Step-by-step mutation of a minibinder against a DUF3304 domain-containing protein

The most distinctive residue of this site is a phenylalanine near the target's C-terminal end, held in a loop between a glutamate and a methionine. A large aromatic side chain like this offers a binder a greasy surface to cover, while the charged and polar groups around it ask for matching partners. The target is a DUF3304 domain-containing protein from Nitrospirota, and the binder is a small helical protein of 87 residues. Every structure and every outcome described here was computed by a model; nothing was measured at the bench.

Target sequence: MGKKAAKLTTIIFLLCAVSSCSWAPSDEEAVNLVKSYYLYYYEGKEVEARVMIRGKYFKECECYPIEFQITMPGRESFKKVFYFFKNEYGAVDVSEFMPKEKGPF

Starting binder sequence: NDEDDSEEFEERIKRNYKIEKRIYKAFRKLYKQFKKTGKIPNKKELKKLFSKEISDEEFEEYFGDMNEKELKHYIKRRLEQLAEEDQ

Here is the predicted structure of the unmutated complex.
């Protein structure tokens, strides 16, 4: 097992470590999702969003709650919680509502 | 510090979950009315609708920072979500 095998093992370990990170969005990803949410659902409203508090995984809605400070033209900044979840395609998505429970009763 | 904030936030999320569950029935009733009339209530009417399910303090904590336009968009989004579930 020469240098080539050791390099490959190191690269595989690093890739596995990265891919084993939780699916919670980064601050940048979360901000971008919230900005897109306002554009899509609030008639193209452009906002600034800043992460204030990151919540732990919330099992009841299978989501990560994150509180933001939201700034938009024409009103004072305010705080609002958004819920990050994996949609049916396995992609991280965002809602201002807690996602519905998915499990059977 | 960060741990204290996290615990307080976690309790807030649990409370928000309970509020969401309590107002769900009111939203289902509102959805039935909306299907018939197309009307979305204003903030005053909504506060009255939810007063049987949550306190005025809970209403103001959950909805109080929204102006009328924002509140109507929130309600519209919730009704659209319920409509998708019916399909």
């Amino acid at each position: 097992m020469g240098k080539k095998a050791a390099k490959l093992t190191t690269i595989i370990f690093l890739l596995c470590a990265v891919s084993s990170c939780s699916w919670a969005p980064s601050d940048e990803e979360a901000v971008n999702l919230v900005k897109s949410y306002y554009l899509y659902y609030y008639e193209g409203k452009e906002v600034e969003a800043r992460v204030m508090i990151r919540g732990k995984y919330f099992k009841e809605c299978e989501c990560y709650p994150i509180e933001f400070q939201i700034t938009m033209p024409g009103r004072e900044s305010f705080k609002k919680v958004f819920y990050f979840f994996k949609n049916e395609y396995g992609a991280v998505d965002v809602s201002e509502f807690m996602p519905k429970e998915k499990g059977p009763f | 510090n960060d741990e204290d904030d996290s615990e307080e936030f976690e309790e807030r999320i649990k409370r928000n979950y309970k509020i969401e569950k309590r107002i769900y029935k009111a939203f289902r009733k509102l959805y039935k009315q909306f299907k018939k009339t197309g009307k979305i209530p204003n903030k005053k009417e909504l506060k009255k609708l939810f007063s049987k399910e949550i306190s005025d303090e809970e209403f103001e904590e959950y909805f109080g920072d929204m102006n009328e336009k924002e509140l109507k968009h929130y309600i519209k989004r919730r009704l659209e979500q319920l409509a998708e579930e019916d399909q």

The phenylalanine is F97 of the target. In the starting design, the binder's helix 4 covered it with Y74, R77, R78 and Q81. Helix 1 lay over a second region, where F9 and I13 met a mostly hydrophobic patch including I53, P65 and V81, R12 paired with E67, and Y17 reached F58, E60 and M98. Each step below mutated the baseline, meaning the best design so far, and a mutation was kept only if the prediction improved.

Step 1. Versus the baseline, R12E was predicted to bind about equally well, so the baseline stayed as it was. Binder residue 12 sits in helix 1, where the arginine formed a salt bridge with the target's E67. The glutamate put a negative charge near another negative charge, which would normally be unfavorable. The contacts do not explain why the swap cost so little; perhaps this salt bridge contributed little to the predicted binding.

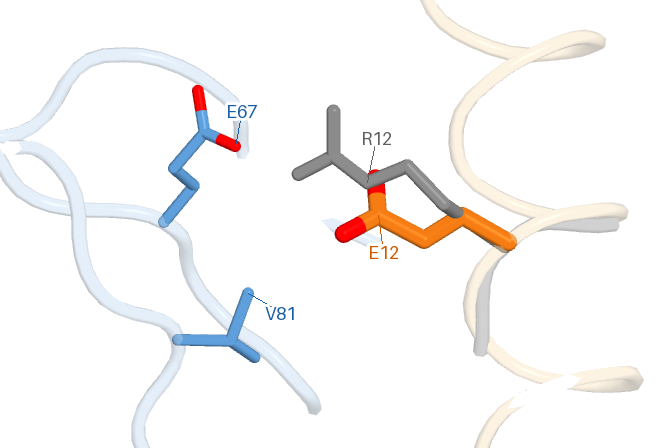
R12E at binder helix 1, with the old side chain in gray, the new one in orange, and target residues E67 and V81 in blue. The close-ups each come from a single predicted structure, whose polar contacts are dashed; the text counts only contacts that most of the models share.

Step 2. Modeling suggested that, upon F9E, E10I and E85A together, the binder lost a great deal of affinity for the target, and the baseline was kept. In helix 1, F9 had touched I53, G55, P65, I66, E67 and V81; E9 kept only I53. E10 had lain near K56, while I10 held no lasting contact. In helix 4, E85 had rested against K100, and A85 did not. The whole binder also shifted, and H73 lost Y42. A charged side chain probably suits the hydrophobic patch under position 9 poorly, but the three mutations cannot be separated here.

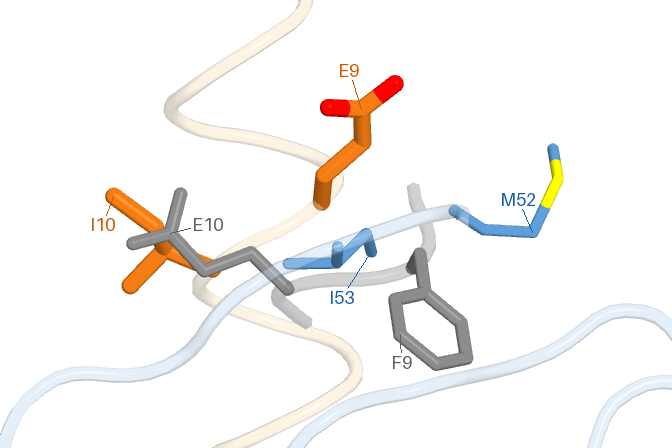
F9E and E10I, with the old binder laid onto the new pose, near target residues M52 and I53.

Step 3. Outcome of F9A, I13F and R78Y: the trio was predicted to destabilize the complex, and the baseline stood. A9 retained only a faint touch on I53. From one helical turn along, F13 took over much of the lost ground, meeting I53, G55, P65, E67 and V81, but it no longer met F58. In helix 4, Y78 still covered F97, as R78 had. Moving the aromatic ring from position 9 to position 13 apparently did not make up for the loss, though R78Y may have played a part too.

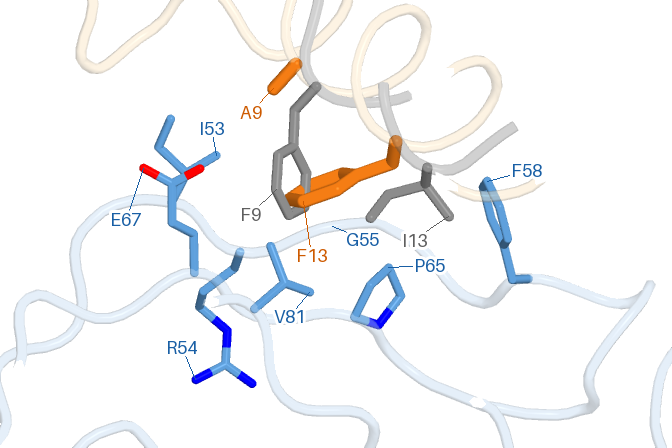
I13F and F9A in helix 1, near target residues I53, R54, G55, F58, P65, E67 and V81.

Step 4. Versus the baseline, F9V, Q81L and E85K together were predicted to bind worse, and none was carried forward. V9 is hydrophobic like phenylalanine but much smaller, and only its contact with I53 remained. L81, in helix 4, still covered F97. K85 exchanged K100 for a light touch on G103, P104 and F105. I13 gained V81 and Y83, and H73 gained a hydrogen bond to the backbone of Y41, yet the prediction still fell. Lost bulk at position 9 is a likely contributor, although the other two mutations share the result.

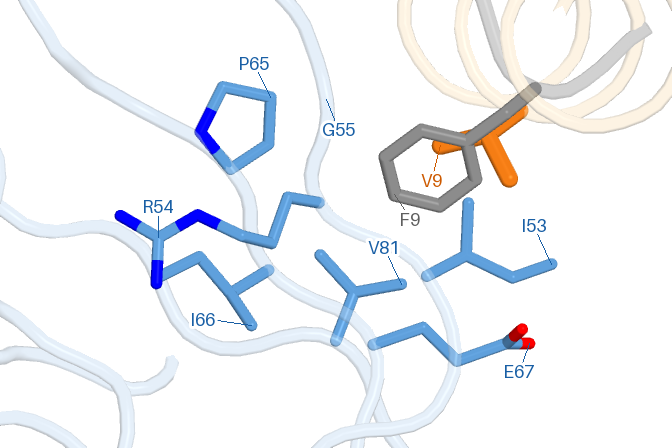
F9V in helix 1, near target residues I53, R54, G55, P65, I66, E67 and V81.

Step 5. Modeling suggested that, upon E10D, the binder roughly retained its affinity for the target, so the baseline did not change. E10, in helix 1, had only brushed K56. The shorter D10 kept the negative charge, rested against K56 and made a hydrogen bond to that residue's backbone. The extra contact brought no predicted gain, a reminder that a new hydrogen bond does not always improve a design.

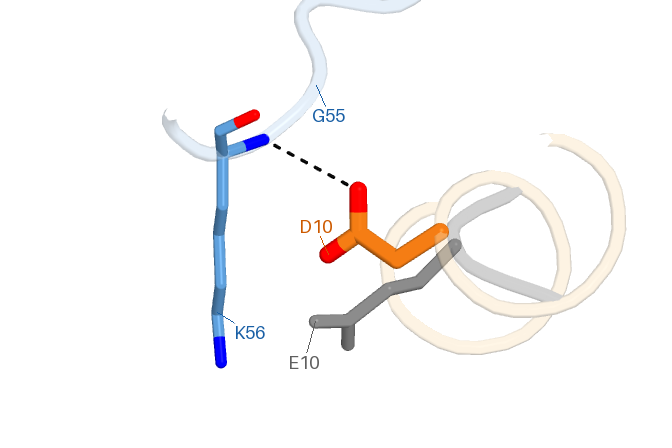
E10D in helix 1, near target residues G55 and K56.

Step 6. Outcome of Y17D: the complex was predicted to be about as stable as before, and the baseline was kept. Y17, in helix 1, had covered F58, E60 and M98 and made a hydrogen bond to E101. D17 kept M98 and formed a salt bridge with K100. The pose shifted as well: Y74 and R77 let go of F97, while E20 moved onto it, I13 met Y83 and M66 met Y42. The new charge pair may have offset the lost aromatic contacts.

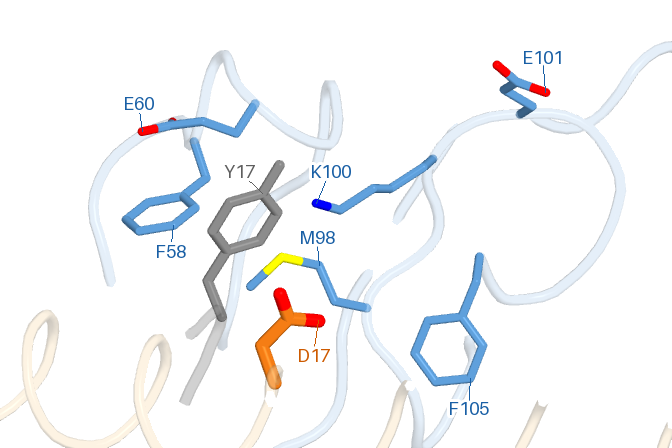
Y17D in helix 1, near target residues F58, E60, M98, K100, E101 and F105.

Step 7. Versus the baseline, I13T was predicted to bind about equally well, and the baseline remained. I13 sits in helix 1 against F58 and P65, and T13 touched the same two residues. Threonine is close to isoleucine in size though more polar, which may be why the swap was tolerated.

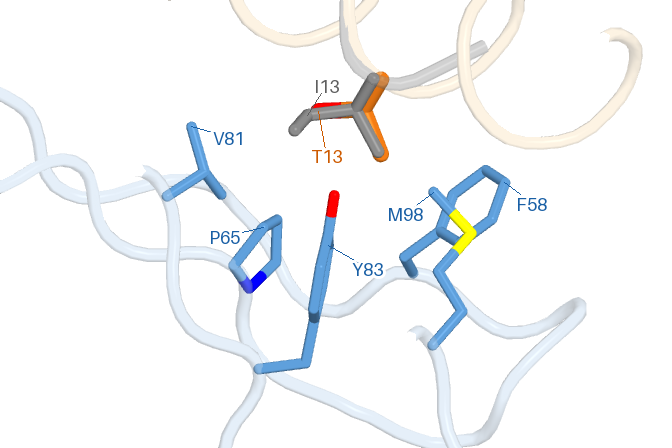
I13T in helix 1, near target residues F58, P65, V81, Y83 and M98.

Step 8. Modeling suggested that, upon R77L, the binder kept about the same affinity for the target, so the mutation was not adopted. R77, in helix 4, had lain against Y41 and F97, and L77 did the same. The arginine's charge had no listed partner on the target, so its loss plausibly mattered little.

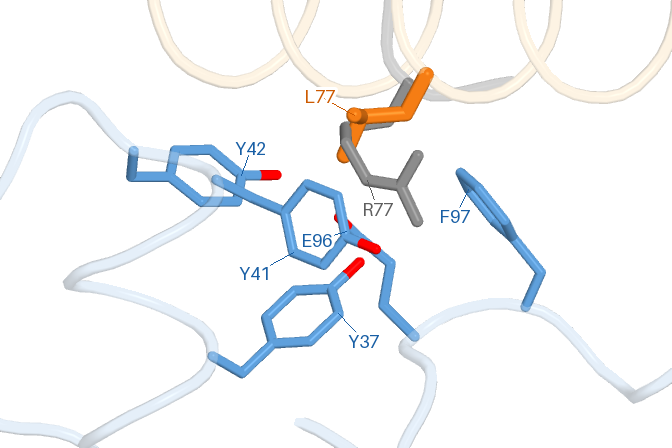
R77L in helix 4, near target residues Y37, Y41, Y42, E96 and F97.

Step 9. Outcome of Y74M: the mutation was predicted to stabilize the complex, and it became part of the new baseline. Y74, in helix 4, had met F97. M74 kept that contact, added E96, and made a hydrogen bond to Y42 through its own backbone. Elsewhere, N16 formed a hydrogen bond to Y83 and E20 formed one to the backbone of M98, while R77 lost F97. Methionine is hydrophobic and flexible, so it may fit beside F97 more easily than tyrosine.

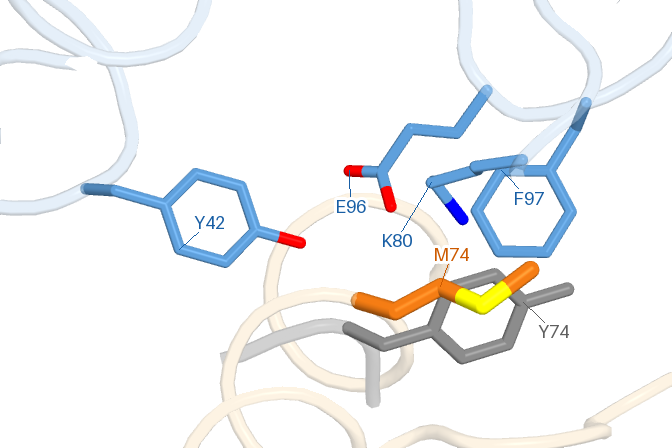
Y74M in helix 4, near target residues Y42, K80, E96 and F97.

Step 10. Versus the baseline, E10R was predicted to bind better, and it was carried forward along with Y74M. E10 had only brushed K56. The longer R10 made a hydrogen bond to the backbone of Y57, and M66, in a binder loop, gained contact with Y42. The new hydrogen bond may have helped, but it does not fully explain the gain, since the one made by D10 in Step 5 brought none.

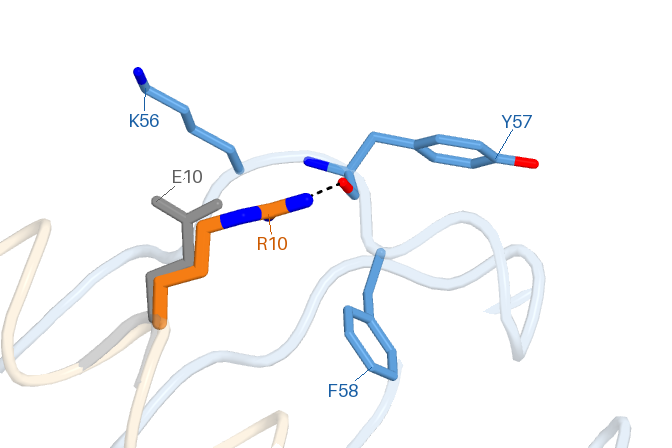
E10R in helix 1, near target residues K56, Y57 and F58.

Step 11. Modeling suggested that, upon E20W, H73S and R77K together, the binder gained affinity for the target, and all three joined the baseline. In helix 1, W20 kept E20's contacts with F97 and M98, including the hydrogen bond to the backbone of M98, and added K100 and F105. In helix 4, H73 had made a hydrogen bond to E43; S73 stayed against E43 but made its hydrogen bond to the backbone of Y41. R77 had touched Y41 and formed a salt bridge with E96; K77 gave up the salt bridge and met Y40 and Y41. Y24 and F27 also gained contacts, with K100 and with F97 and F105 respectively. The large aromatic tryptophan plausibly helped, but the gain belongs to the trio.

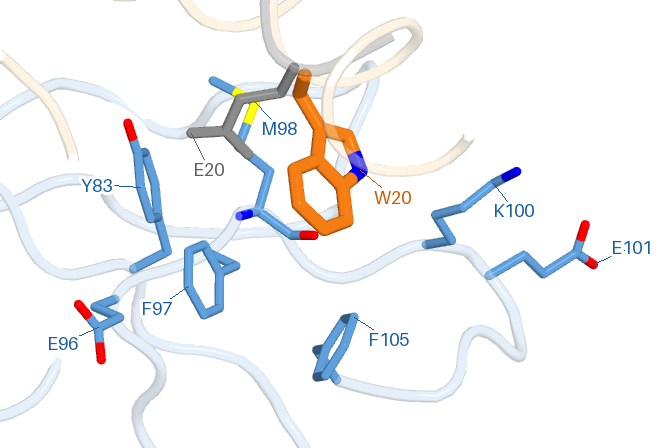
E20W in helix 1, near target residues Y83, E96, F97, M98, K100, E101 and F105.

Step 12. Outcome of D65H, R78T and Q81E: together they were predicted to destabilize the complex, and the baseline was retained. H65, in a loop, still met F78, as D65 had. In helix 4 of this baseline, R78 made hydrogen bonds to Y37 and S95 and lay against Y41, F97 and F105; T78 kept only a slight touch on Y41. Q81 had hydrogen bonds to Y40 and Y41, and E81 kept the one to Y41. W20 also lost K100, and L82 lost P104. The short threonine cannot span what arginine did, which may account for much of the drop.

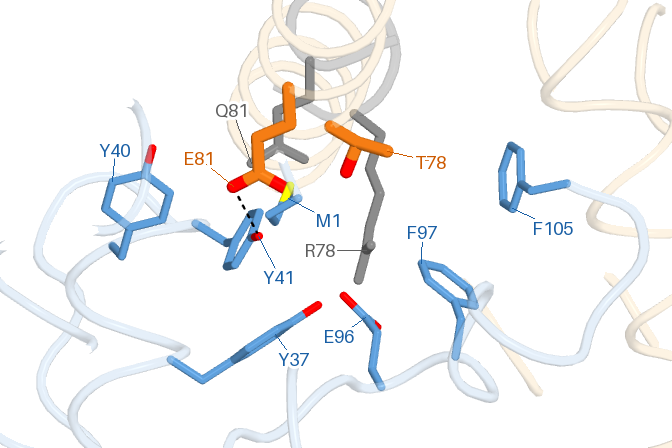
R78T and Q81E in helix 4, near target residues M1, Y37, Y40, Y41, E96, F97 and F105.

Step 13. Versus the baseline, Q81E alone was predicted to bind about equally well, and the baseline stood. As before, E81 lost the hydrogen bond to Y40 but kept Y41. Y24 gained G103, S73 a hydrogen bond to the backbone of E43, and R78 one to Y41. Glutamate is nearly the same size as glutamine, which may explain the tolerance. The decline in Step 12 therefore probably came mostly from its other mutations.

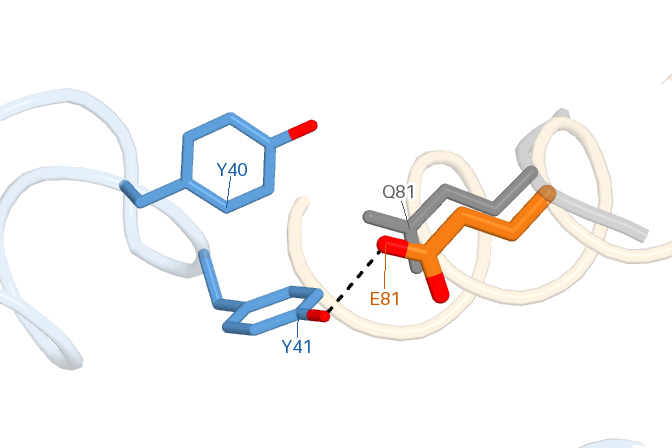
Q81E in helix 4, near target residues Y40 and Y41.

Step 14. Modeling suggested that, upon R10E, D65H and N67D together, the binder held about the same affinity for the target, so the baseline was unchanged. E10 lost the hydrogen bond to the backbone of Y57 but formed a salt bridge with K56. In the loop before helix 4, H65 still met F78 and made a hydrogen bond to R75 through its backbone, while D67 formed a salt bridge with R75 where N67 had made only slight contact. These opposite-charge pairs may have compensated for the loss of R10.

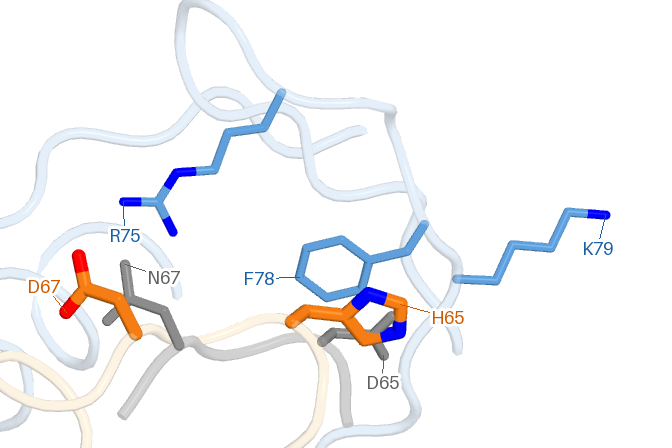
D65H and N67D in the loop before helix 4, near target residues R75, F78 and K79.

Step 15. Outcome of R78W: the mutation was predicted to destabilize the complex severely, and the baseline was kept. R78 had held Y37 and S95 by hydrogen bonds and covered Y41, F97 and F105; W78 settled into no lasting contact with the target. The damage spread to helix 1, where W20 lost K100 and F27 lost F97 and F105. Tryptophan is bulky and lacks arginine's charge, so it probably could not take over this mixed polar and aromatic role.

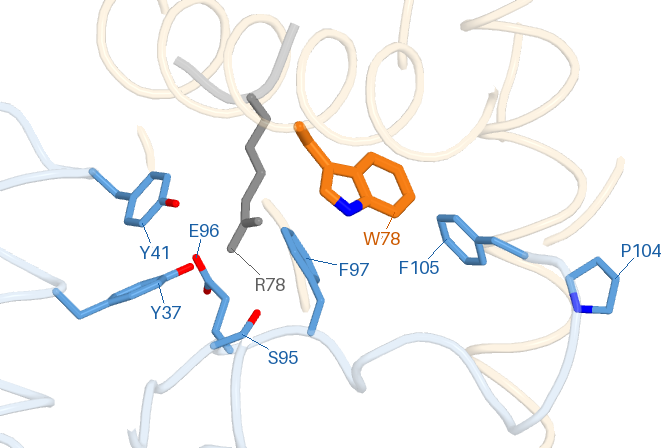
R78W in helix 4, near target residues Y37, Y41, S95, E96, F97, P104 and F105.

Step 16. Versus the baseline, N67K, M74N and K77V together were predicted to bind far worse, and none was adopted. K67 lay against R75, a residue of like charge. M74 had covered Y41, Y42 and F97 and shared a backbone-to-backbone hydrogen bond with Y41; N74 kept F97 and gained a hydrogen bond to E96. K77 had met Y40 and Y41, and V77 kept only Y41. W20 lost K100, and M66 lost Y38 and M72. Replacing hydrophobic methionine with polar asparagine is a plausible cause, but the trio was never split.

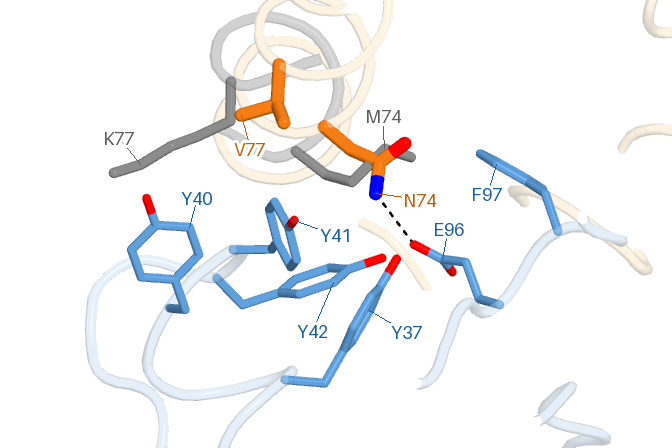
M74N and K77V in helix 4, near target residues Y37, Y40, Y41, Y42, E96 and F97.

The best design overall was the one reached at Step 11, carrying E10R, E20W, H73S, Y74M and R77K. It was predicted to bind far better than the starting design, with a confidently modeled interface.

Final binder sequence: NDEDDSEEFRERIKRNYKIWKRIYKAFRKLYKQFKKTGKIPNKKELKKLFSKEISDEEFEEYFGDMNEKELKSMIKKRLEQLAEEDQ

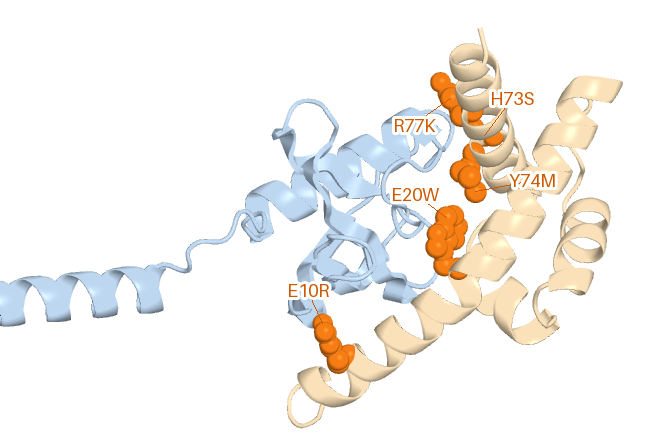
The whole final complex, with the target in pale blue, the binder in pale orange, and the side chains that differ from the start as orange spheres.

What this target wants from a binder, as far as the predictions go, is two helices doing different jobs. On helix 1, they favor a large aromatic at position 9, over I53, G55, P65 and V81. Alanine, valine and glutamate there all came with worse predictions, though always alongside other mutations. Position 13 accepted threonine in place of isoleucine, while phenylalanine appeared only in a losing trio. Position 17 tolerated aspartate, and position 12 tolerated a reversed charge, so neither original side chain looked essential.

At position 10, arginine was favored over glutamate when tested alone, but a later return to glutamate, with two loop mutations beside it, cost little. At position 20, tryptophan fits the surface formed by F97, M98, K100 and F105, though its benefit was never separated from that of H73S and R77K.

On helix 4, the predictions most clearly favor arginine at position 78, where it can serve both the polar groups of Y37 and S95 and the aromatic rings of Y41, F97 and F105. Tryptophan failed there by itself, and tyrosine and threonine appeared only in losing combinations. Methionine suits position 74, beside Y41, Y42 and F97; asparagine there is best avoided, with the caution that it was tested in company. Position 77 looked adaptable, since leucine matched arginine and lysine was part of a winning trio, but valine came with a steep loss. Position 81 can be glutamine or glutamate.

The broader lesson is to cover F97 and its neighbors from both helices, keep position 9 large and hydrophobic, and preserve the long, charged side chain at position 78. New contacts alone are a weak guide, because several mutations gained them without any predicted improvement.